# Editing an antibody Fv against a TusA-related sulfurtransferase

The target is a bacterial TusA-related sulfurtransferase: MDIKLVNRSKVKSSKKRTSKFKPLLEAIEKLKPGGQAVEVSYTNEKNINSMRTAVYQFGKQNDIKVKSRRDADNKKIYFFRDK

The starting antibody Fv is: VH: EVQLVESGGGLVQPGGSLRLSCAASGFPFSKKNMNWVRQAPGKGLEWVGEIEREKSGGTTHYAESVKGRFTISRDDSKNSLYLQMNSLKTEDTAVYYCARLAPGYYGDSSSEVEKVPWGQGTTVTVSS VL: DIVMTQTPLSLSVTPGQPASISCKSSQSLDDDNNNFYLNWVLQKPGQSPQRLIYEASKRDSGVPDRFSGSGSGTDFTLKISRVEAEDVGVYYCMQDDSGYTFGQGTKLEIK

Predicted complex (target, then binder):
Amino acid sequence: MDIKLVNRSKVKSSKKRTSKFKPLLEAIEKLKPGGQAVEVSYTNEKNINSMRTAVYQFGKQNDIKVKSRRDADNKKIYFFRDK
Amino acid sequence: EVQLVESGGGLVQPGGSLRLSCAASGFPFSKKNMNWVRQAPGKGLEWVGEIEREKSGGTTHYAESVKGRFTISRDDSKNSLYLQMNSLKTEDTAVYYCARLAPGYYGDSSSEVEKVPWGQGTTVTVSS
Amino acid sequence: DIVMTQTPLSLSVTPGQPASISCKSSQSLDDDNNNFYLNWVLQKPGQSPQRLIYEASKRDSGVPDRFSGSGSGTDFTLKISRVEAEDVGVYYCMQDDSGYTFGQGTKLEIK
């Protein structure tokens, strides 16, 4: 493992990581407290973790208190805002 | 420098109205949810309400004690937050703060301000 | 509404000694993804409030490492490992899970 200290100006934006989930994040941005939820169907558990991380990061960056609940039996995850 | 400055406090009779203002500077105000918090003399902090950033619809939320009487608004072109207080009661007597209560941003961007200090507050006294 | 209860309401500490403040919520403030909806706020005498801790345990920028937050569920703790004179003031816990609610405050004094 090669570790260096570099100038902060050398660090580029991480905008590429958000393009993978762009439709999901656009839906998250439209959530209302106590309103409709975003339902996402998934095929494996790694997709859930990556998706949750992206959604929570986006929420923190944009002042959106987004929460999630997994329905493992139906392979669904819901994103929503509480009242 | 990053600042929130409240103004518009004063003495008002019960049943009266008052409009508070908060001037923001030094951070991207239009991208942030903003809050009003009050503190009655000798008492603790009480949340009054929140207005969401415009991109989230500009939705307002209020504590039950003020719902229907207080209205929060914002003018992003002026970096300003407002609290319209109607039907004031003696229990509304407090120092009113504007504040950013939402969690700070954590990422690799150097253009975002992580901490916004609370304003100095403006005093509202509701008395006969 | 989520009720926040602090103990003690008043605390007198000799400089250099530790201090501990408890905050209990009427419902859980964490979720199954390690999100914690608990904050600590300090109001020094004659000053406006300032946030110290967010997400139960994360120090805000500029907060000395003698301040530490911990807890989960309904039970949270703020600890000051070595109290200094500048630490006097009123400490509030605040939930941000559903709206915002402050605890009653804990007044920290030196002596």

Numbering is sequential along each chain. Antibody residues are labelled heavy or light, and all others belong to the target. Structures and binding outcomes alike are computed predictions, not measurements.

The site is largely polar, centred on the helix carrying R52, Y56, K60 and N62 and the loop that follows it. Heavy N33 meets D63 in that loop, while heavy E52 and heavy R53 form salt bridges with R81 and E29, respectively. The light chain covers Y56 and brings acidic side chains to K60 and K67.

## 1. Heavy K32R

Heavy K32, in CDR-H1, only brushes D63. With arginine here, the antibody is predicted to bind more tightly and becomes the working design. The arginine forms a salt bridge with D63 and a hydrogen bond to the Q61 backbone, while heavy R100 loses its own bridge to D63. The broad guanidinium group probably helps by engaging both partners at once.

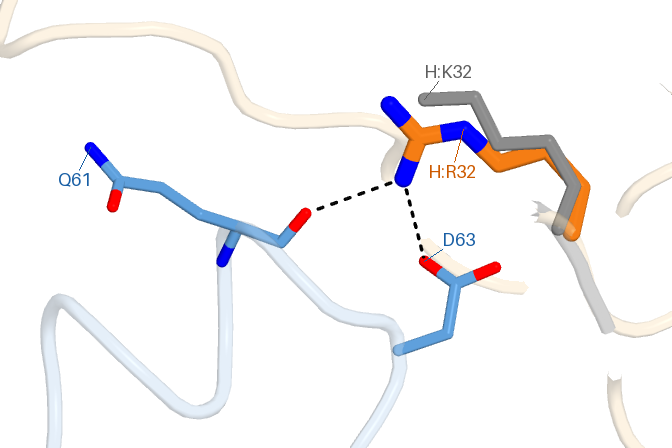
Heavy K32R beside Q61 and D63, with the old side chain gray, the new one orange and target residues blue. Here and below, any dashes link polar atoms that lie close in one sampled model; the text follows the consensus of the predictions, so the two can differ.

## 2. Heavy Y105A

This edit removes a CDR-H3 ring that rests against K60. Predicted binding is about the same, so the working design stands. Alanine still touches K60, and heavy R100 regains its bridge to D63. The ring appears dispensable.

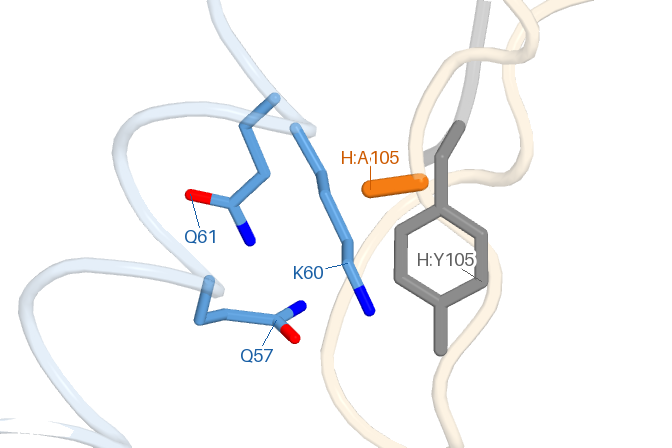
Heavy Y105A with Q57, K60 and Q61.

## 3. Heavy E52G and light A56K

Heavy E52, in CDR-H2, pairs with R81, whereas light A56, in CDR-L2, has no lasting target contact. The design is predicted to bind more weakly and is set aside. Neither new residue engages the target. The lost salt bridge is the likely cost, though the edits are not tested separately.

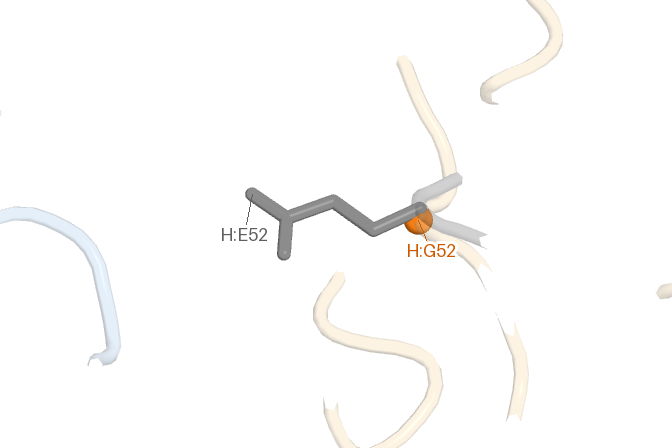
Heavy E52G, with the earlier antibody overlaid on the new pose.

## 4. Heavy R53W and heavy K55H

In CDR-H2, heavy R53 pairs with E29, lies against N62 and hydrogen-bonds to its backbone, while heavy K55 grazes E29. With both replaced, the antibody is predicted to bind far more weakly, and the edits are dropped. It cannot be placed reliably on the target, so new contacts are unknown. Losing positive charge opposite E29 is a plausible cause.

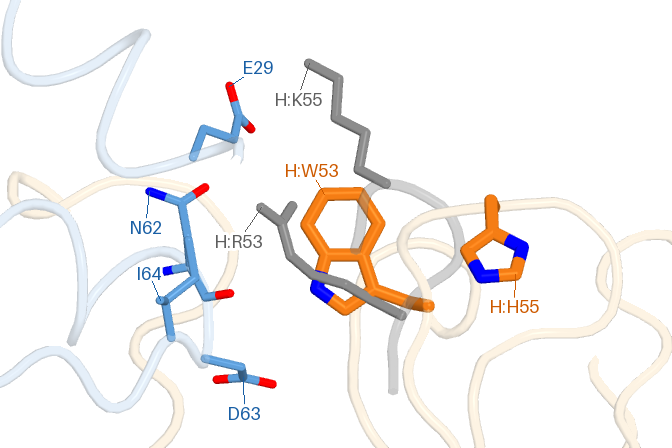
Heavy R53W and heavy K55H, overlaid on the earlier pose near E29, N62, D63 and I64.

## 5. Heavy L101F

Heavy L101, in CDR-H3, makes no persistent contact with the target. The phenylalanine design is predicted to bind more weakly, so leucine stays. The ring finds no target partner either, and the contacts leave the loss unexplained.

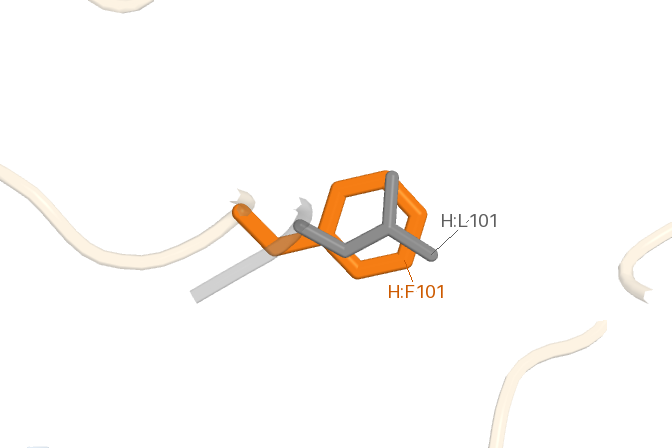
Heavy L101F, with no target residue close enough to draw.

## 6. Heavy Y105D and heavy D108S

These CDR-H3 edits replace the tyrosine against K60 and an aspartate that skims Q57. Predicted binding hardly changes, and neither is kept. Heavy D105 lies against Q61, heavy S108 has no stable contact, and heavy R100 again pairs with D63. The new acid forms no salt bridge with K60, which may be why it adds nothing.

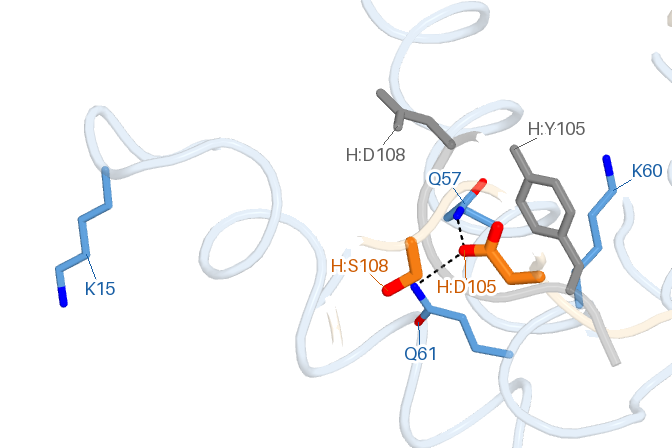
Heavy Y105D and heavy D108S with K15, Q57, K60 and Q61.

## 7. Heavy Y105K

The same tyrosine beside K60 now becomes lysine. The design is predicted to bind about equally well, and tyrosine is retained. The lysine makes only glancing contact with K60. Since small, acidic and basic replacements all pass, this side chain probably contributes little.

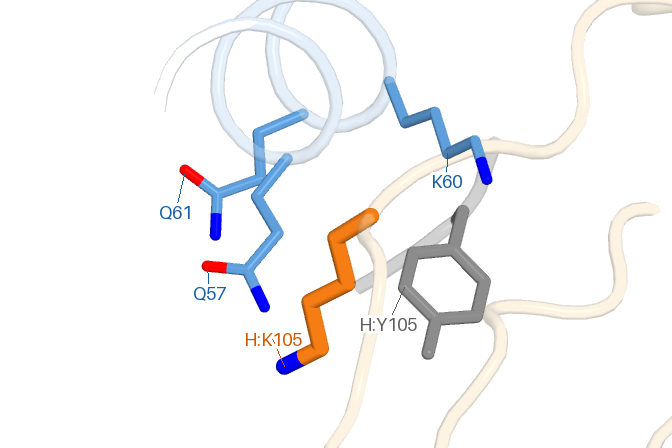
Heavy Y105K with Q57, K60 and Q61.

## 8. Light D32Y and light K58E

Light D32, in CDR-L1, forms a salt bridge with R52, and light K58, in CDR-L2, sits near the like charge of K60. The edited antibody is predicted to bind more weakly and is not carried forward. Tyrosine leans on R52, glutamate finds no partner, and heavy D108 gains a hydrogen bond to Q61. Losing the bridge may outweigh any relief from repulsion.

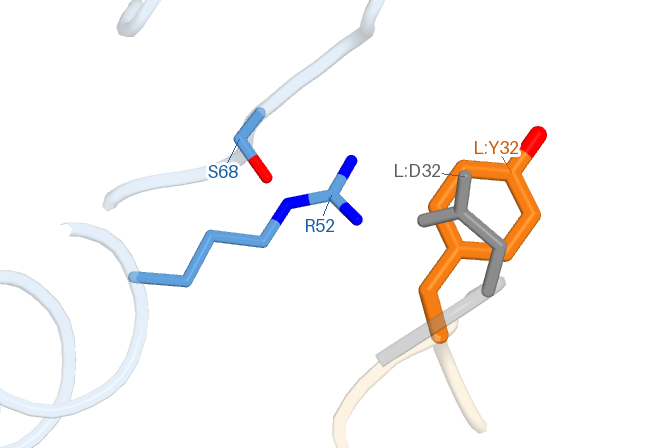
Light D32Y with R52 and S68.

## 9. Heavy G58Y and heavy S110N

Neither heavy G58, in CDR-H2, nor heavy S110, in CDR-H3, touches the target consistently. This design is predicted to bind more tightly, and both edits enter the working design. Heavy N110 now rests against Q57, while heavy Y58 remains without a partner. Asparagine's longer reach may help, but neither edit can be credited alone.

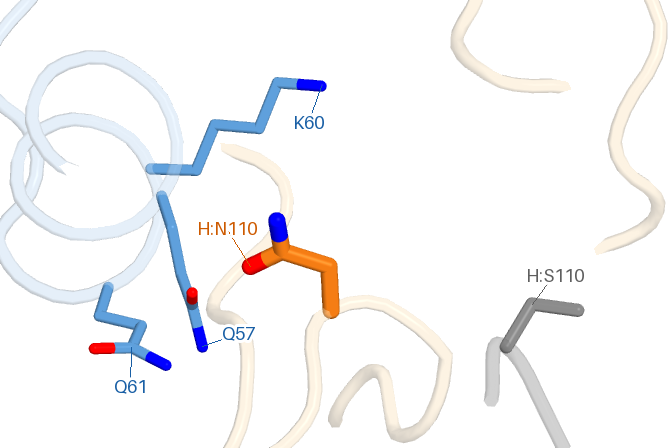
Heavy S110N near Q57, K60 and Q61, with the earlier antibody overlaid on the new pose.

## 10. Heavy N33H

Heavy N33, in CDR-H1, fits against D63, with hydrogen bonds involving the backbone of each residue. The histidine design is predicted to bind far more weakly and is discarded. No dependable bound arrangement emerges. The larger ring probably cannot reproduce the amide's close hydrogen-bonding geometry.

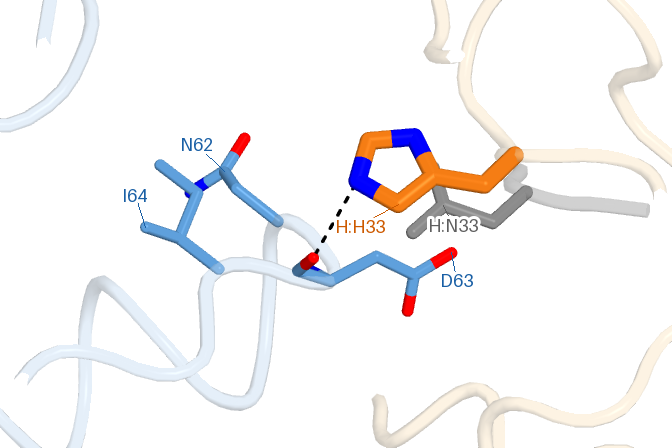
Heavy N33H with N62, D63 and I64.

## 11. Heavy N110R

Arginine replaces the asparagine lying against Q57. Predicted binding is essentially level, so asparagine stays. The arginine only grazes Q57, suggesting that close contact there is not essential.

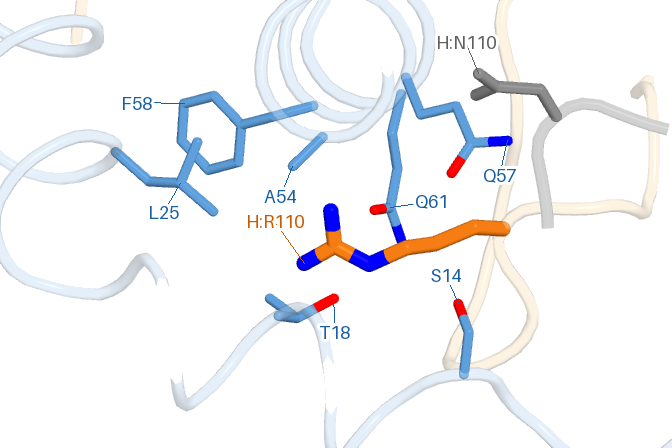
Heavy N110R near Q57, F58 and Q61, with the earlier antibody overlaid on the new pose.

## 12. Light G99K and light Y100W

In CDR-L3, the backbone of light G99 hydrogen-bonds to K65, which light Y100 just reaches. The design is predicted to bind much more weakly, and both edits are dropped. Neither replacement holds the target, and heavy A102 loses contact with D63, although heavy K55 pairs with E29 and light Y37 meets K67. Added bulk may distort the loop, and the new lysine may repel K65.

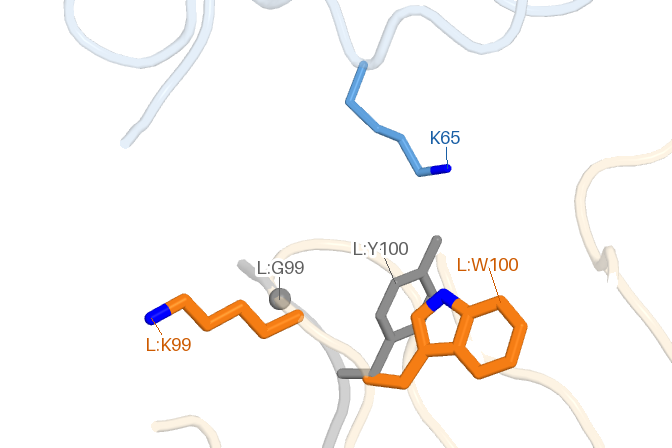
Light G99K and light Y100W with K65.

## 13. Light N33A

Light N33, in CDR-L1, hydrogen-bonds to R52, Y56 and S68 in the starting model, but in the working design it simply rests on Y56. With alanine, the antibody is predicted to bind more tightly and becomes the working design. The Y56 contact survives, and light Y37 settles against K67. A methyl group may suit the aromatic surface better than an amide lacking hydrogen bonds to the target.

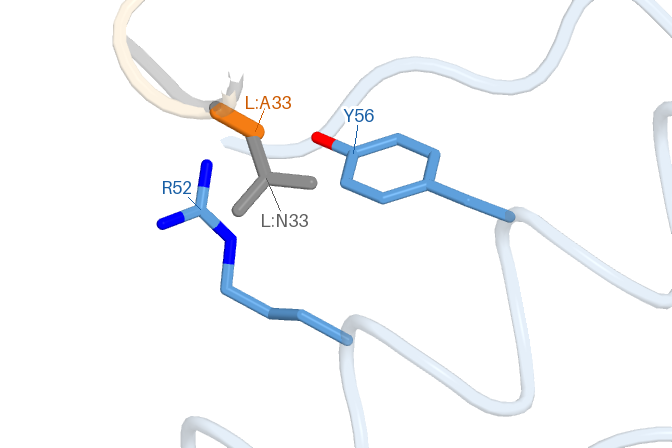
Light N33A near R52 and Y56, with the earlier antibody overlaid on the new pose.

## 14. Heavy E52Q and heavy E114Y

Heavy E52 pairs with R81, while heavy E114, in CDR-H3, has no regular target partner. This design is predicted to bind far more weakly and is set aside. Glutamine reduces the salt bridge to a hydrogen bond, and tyrosine makes no lasting contact. Heavy A102 leaves D63, light Y37 leaves K67 and light K58 nears K60, though heavy K55 pairs with E29. Lost charge opposite R81 probably contributes.

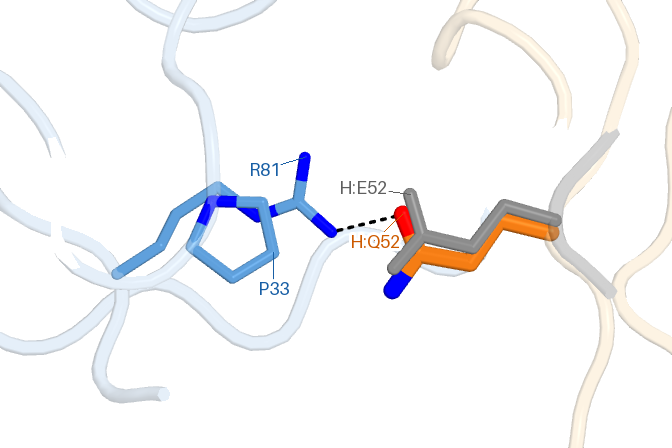
Heavy E52Q with P33 and R81.

## 15. Heavy R53L and heavy S56E

Heavy R53 holds E29 and N62, and its CDR-H2 neighbour heavy S56 brushes K32 and I64. The edited antibody is predicted to bind far more weakly, so the working design stands. Its placement is too uncertain to assign contacts. Removing a positive charge and adding a negative one plausibly spoils the match with E29.

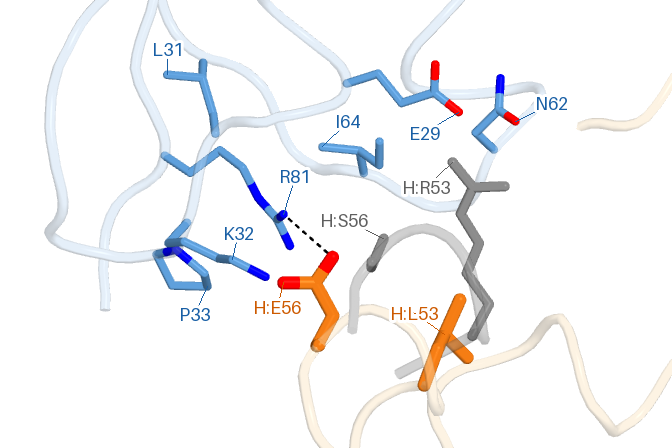
Heavy R53L and heavy S56E with E29, K32, N62, I64 and their neighbours.

## 16. Heavy E52Q and light S98D

The partner of R81 again becomes glutamine, now alongside an edit to light S98, a CDR-L3 residue skimming K83. The design is predicted to bind much more weakly and is not kept. Heavy Q52 and heavy S56 hydrogen-bond to R81, while light D98 only grazes K65 and K83. Neutral hydrogen bonds seem a poor substitute for the salt bridge, though the light edit may also cost something.

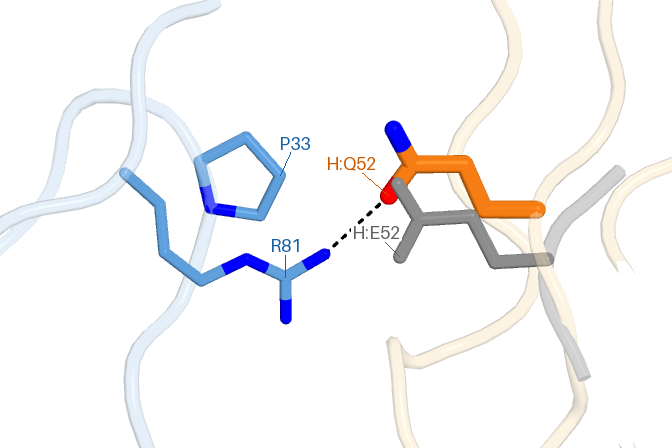
Heavy E52Q beside P33 and R81.

## 17. Light S61K

Light S61, in CDR-L2, has no sustained target contact. With lysine, predicted binding stays about the same, and serine is retained. Heavy N110 gains contact with Q57, but the lysine engages nothing, so it probably lies outside the useful interface.

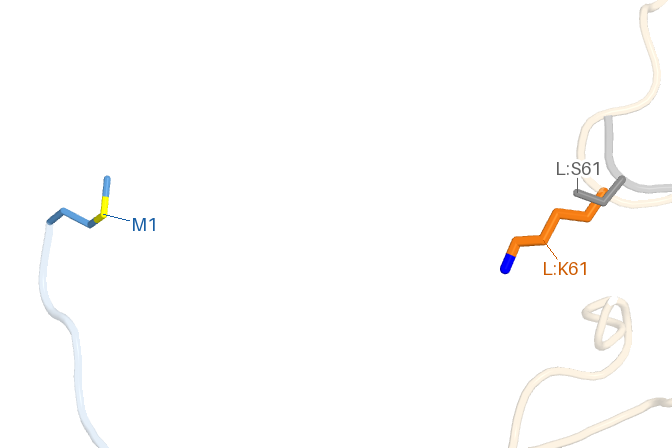
Light S61K with target M1.

## 18. Heavy N33L and light Y100K

Heavy N33 hydrogen-bonds with D63, and light Y100 has a marginal contact with K65. The design is predicted to bind far more weakly, and neither edit is kept. The complex cannot be modelled with confidence. Leucine is close to asparagine in size but lacks its polar amide, a likely handicap, and lysine near K65 may add repulsion.

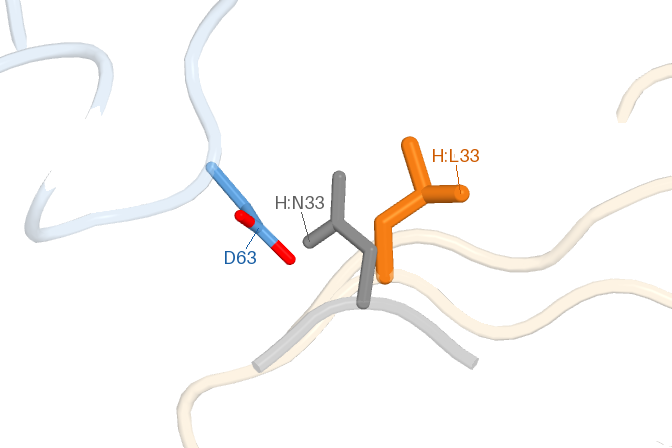
Heavy N33L with D63.

## The final design and what the target wants

Design 13 is the best overall, carrying heavy K32R, heavy G58Y, heavy S110N and light N33A: VH: EVQLVESGGGLVQPGGSLRLSCAASGFPFSKRNMNWVRQAPGKGLEWVGEIEREKSGYTTHYAESVKGRFTISRDDSKNSLYLQMNSLKTEDTAVYYCARLAPGYYGDSNSEVEKVPWGQGTTVTVSS VL: DIVMTQTPLSLSVTPGQPASISCKSSQSLDDDANNFYLNWVLQKPGQSPQRLIYEASKRDSGVPDRFSGSGSGTDFTLKISRVEAEDVGVYYCMQDDSGYTFGQGTKLEIK

It is predicted to bind far more tightly than the starting antibody, with moderate confidence in the modelled interface.

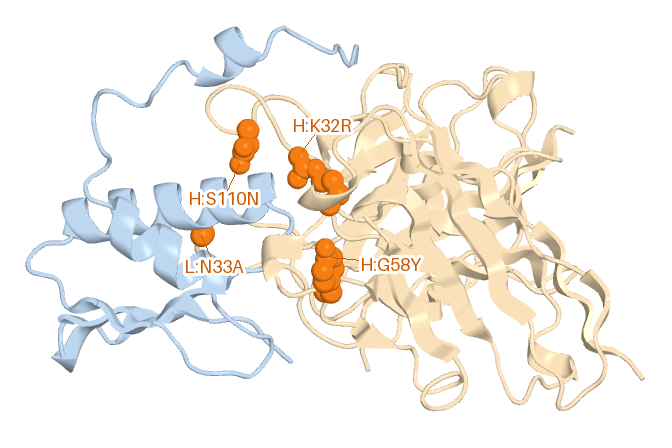
The final complex, with the target pale blue, the antibody pale orange and the edited side chains as orange spheres.

The predictions favor a precise polar fit around D63, with asparagine at heavy 33 and arginine at heavy 32. Around this centre they favor complementary charges: heavy E52 for R81, heavy R53 for E29 and light D32 for R52, though each preference is inferred from paired edits. Light E55 and light D97 also form salt bridges, with K60 and K67, but are untested.

Small residues appear to suit light 33, where alanine meets Y56, and light 99, where glycine offers its backbone to K65. Heavy N110 hydrogen-bonds to Q61 and the Q57 backbone in the final model, yet arginine serves about as well there, and heavy 105 accepts varied side chains. The predictions argue against replacing heavy N33, removing the matched charges, enlarging heavy L101 to phenylalanine, or crowding K65 with bulky or basic residues.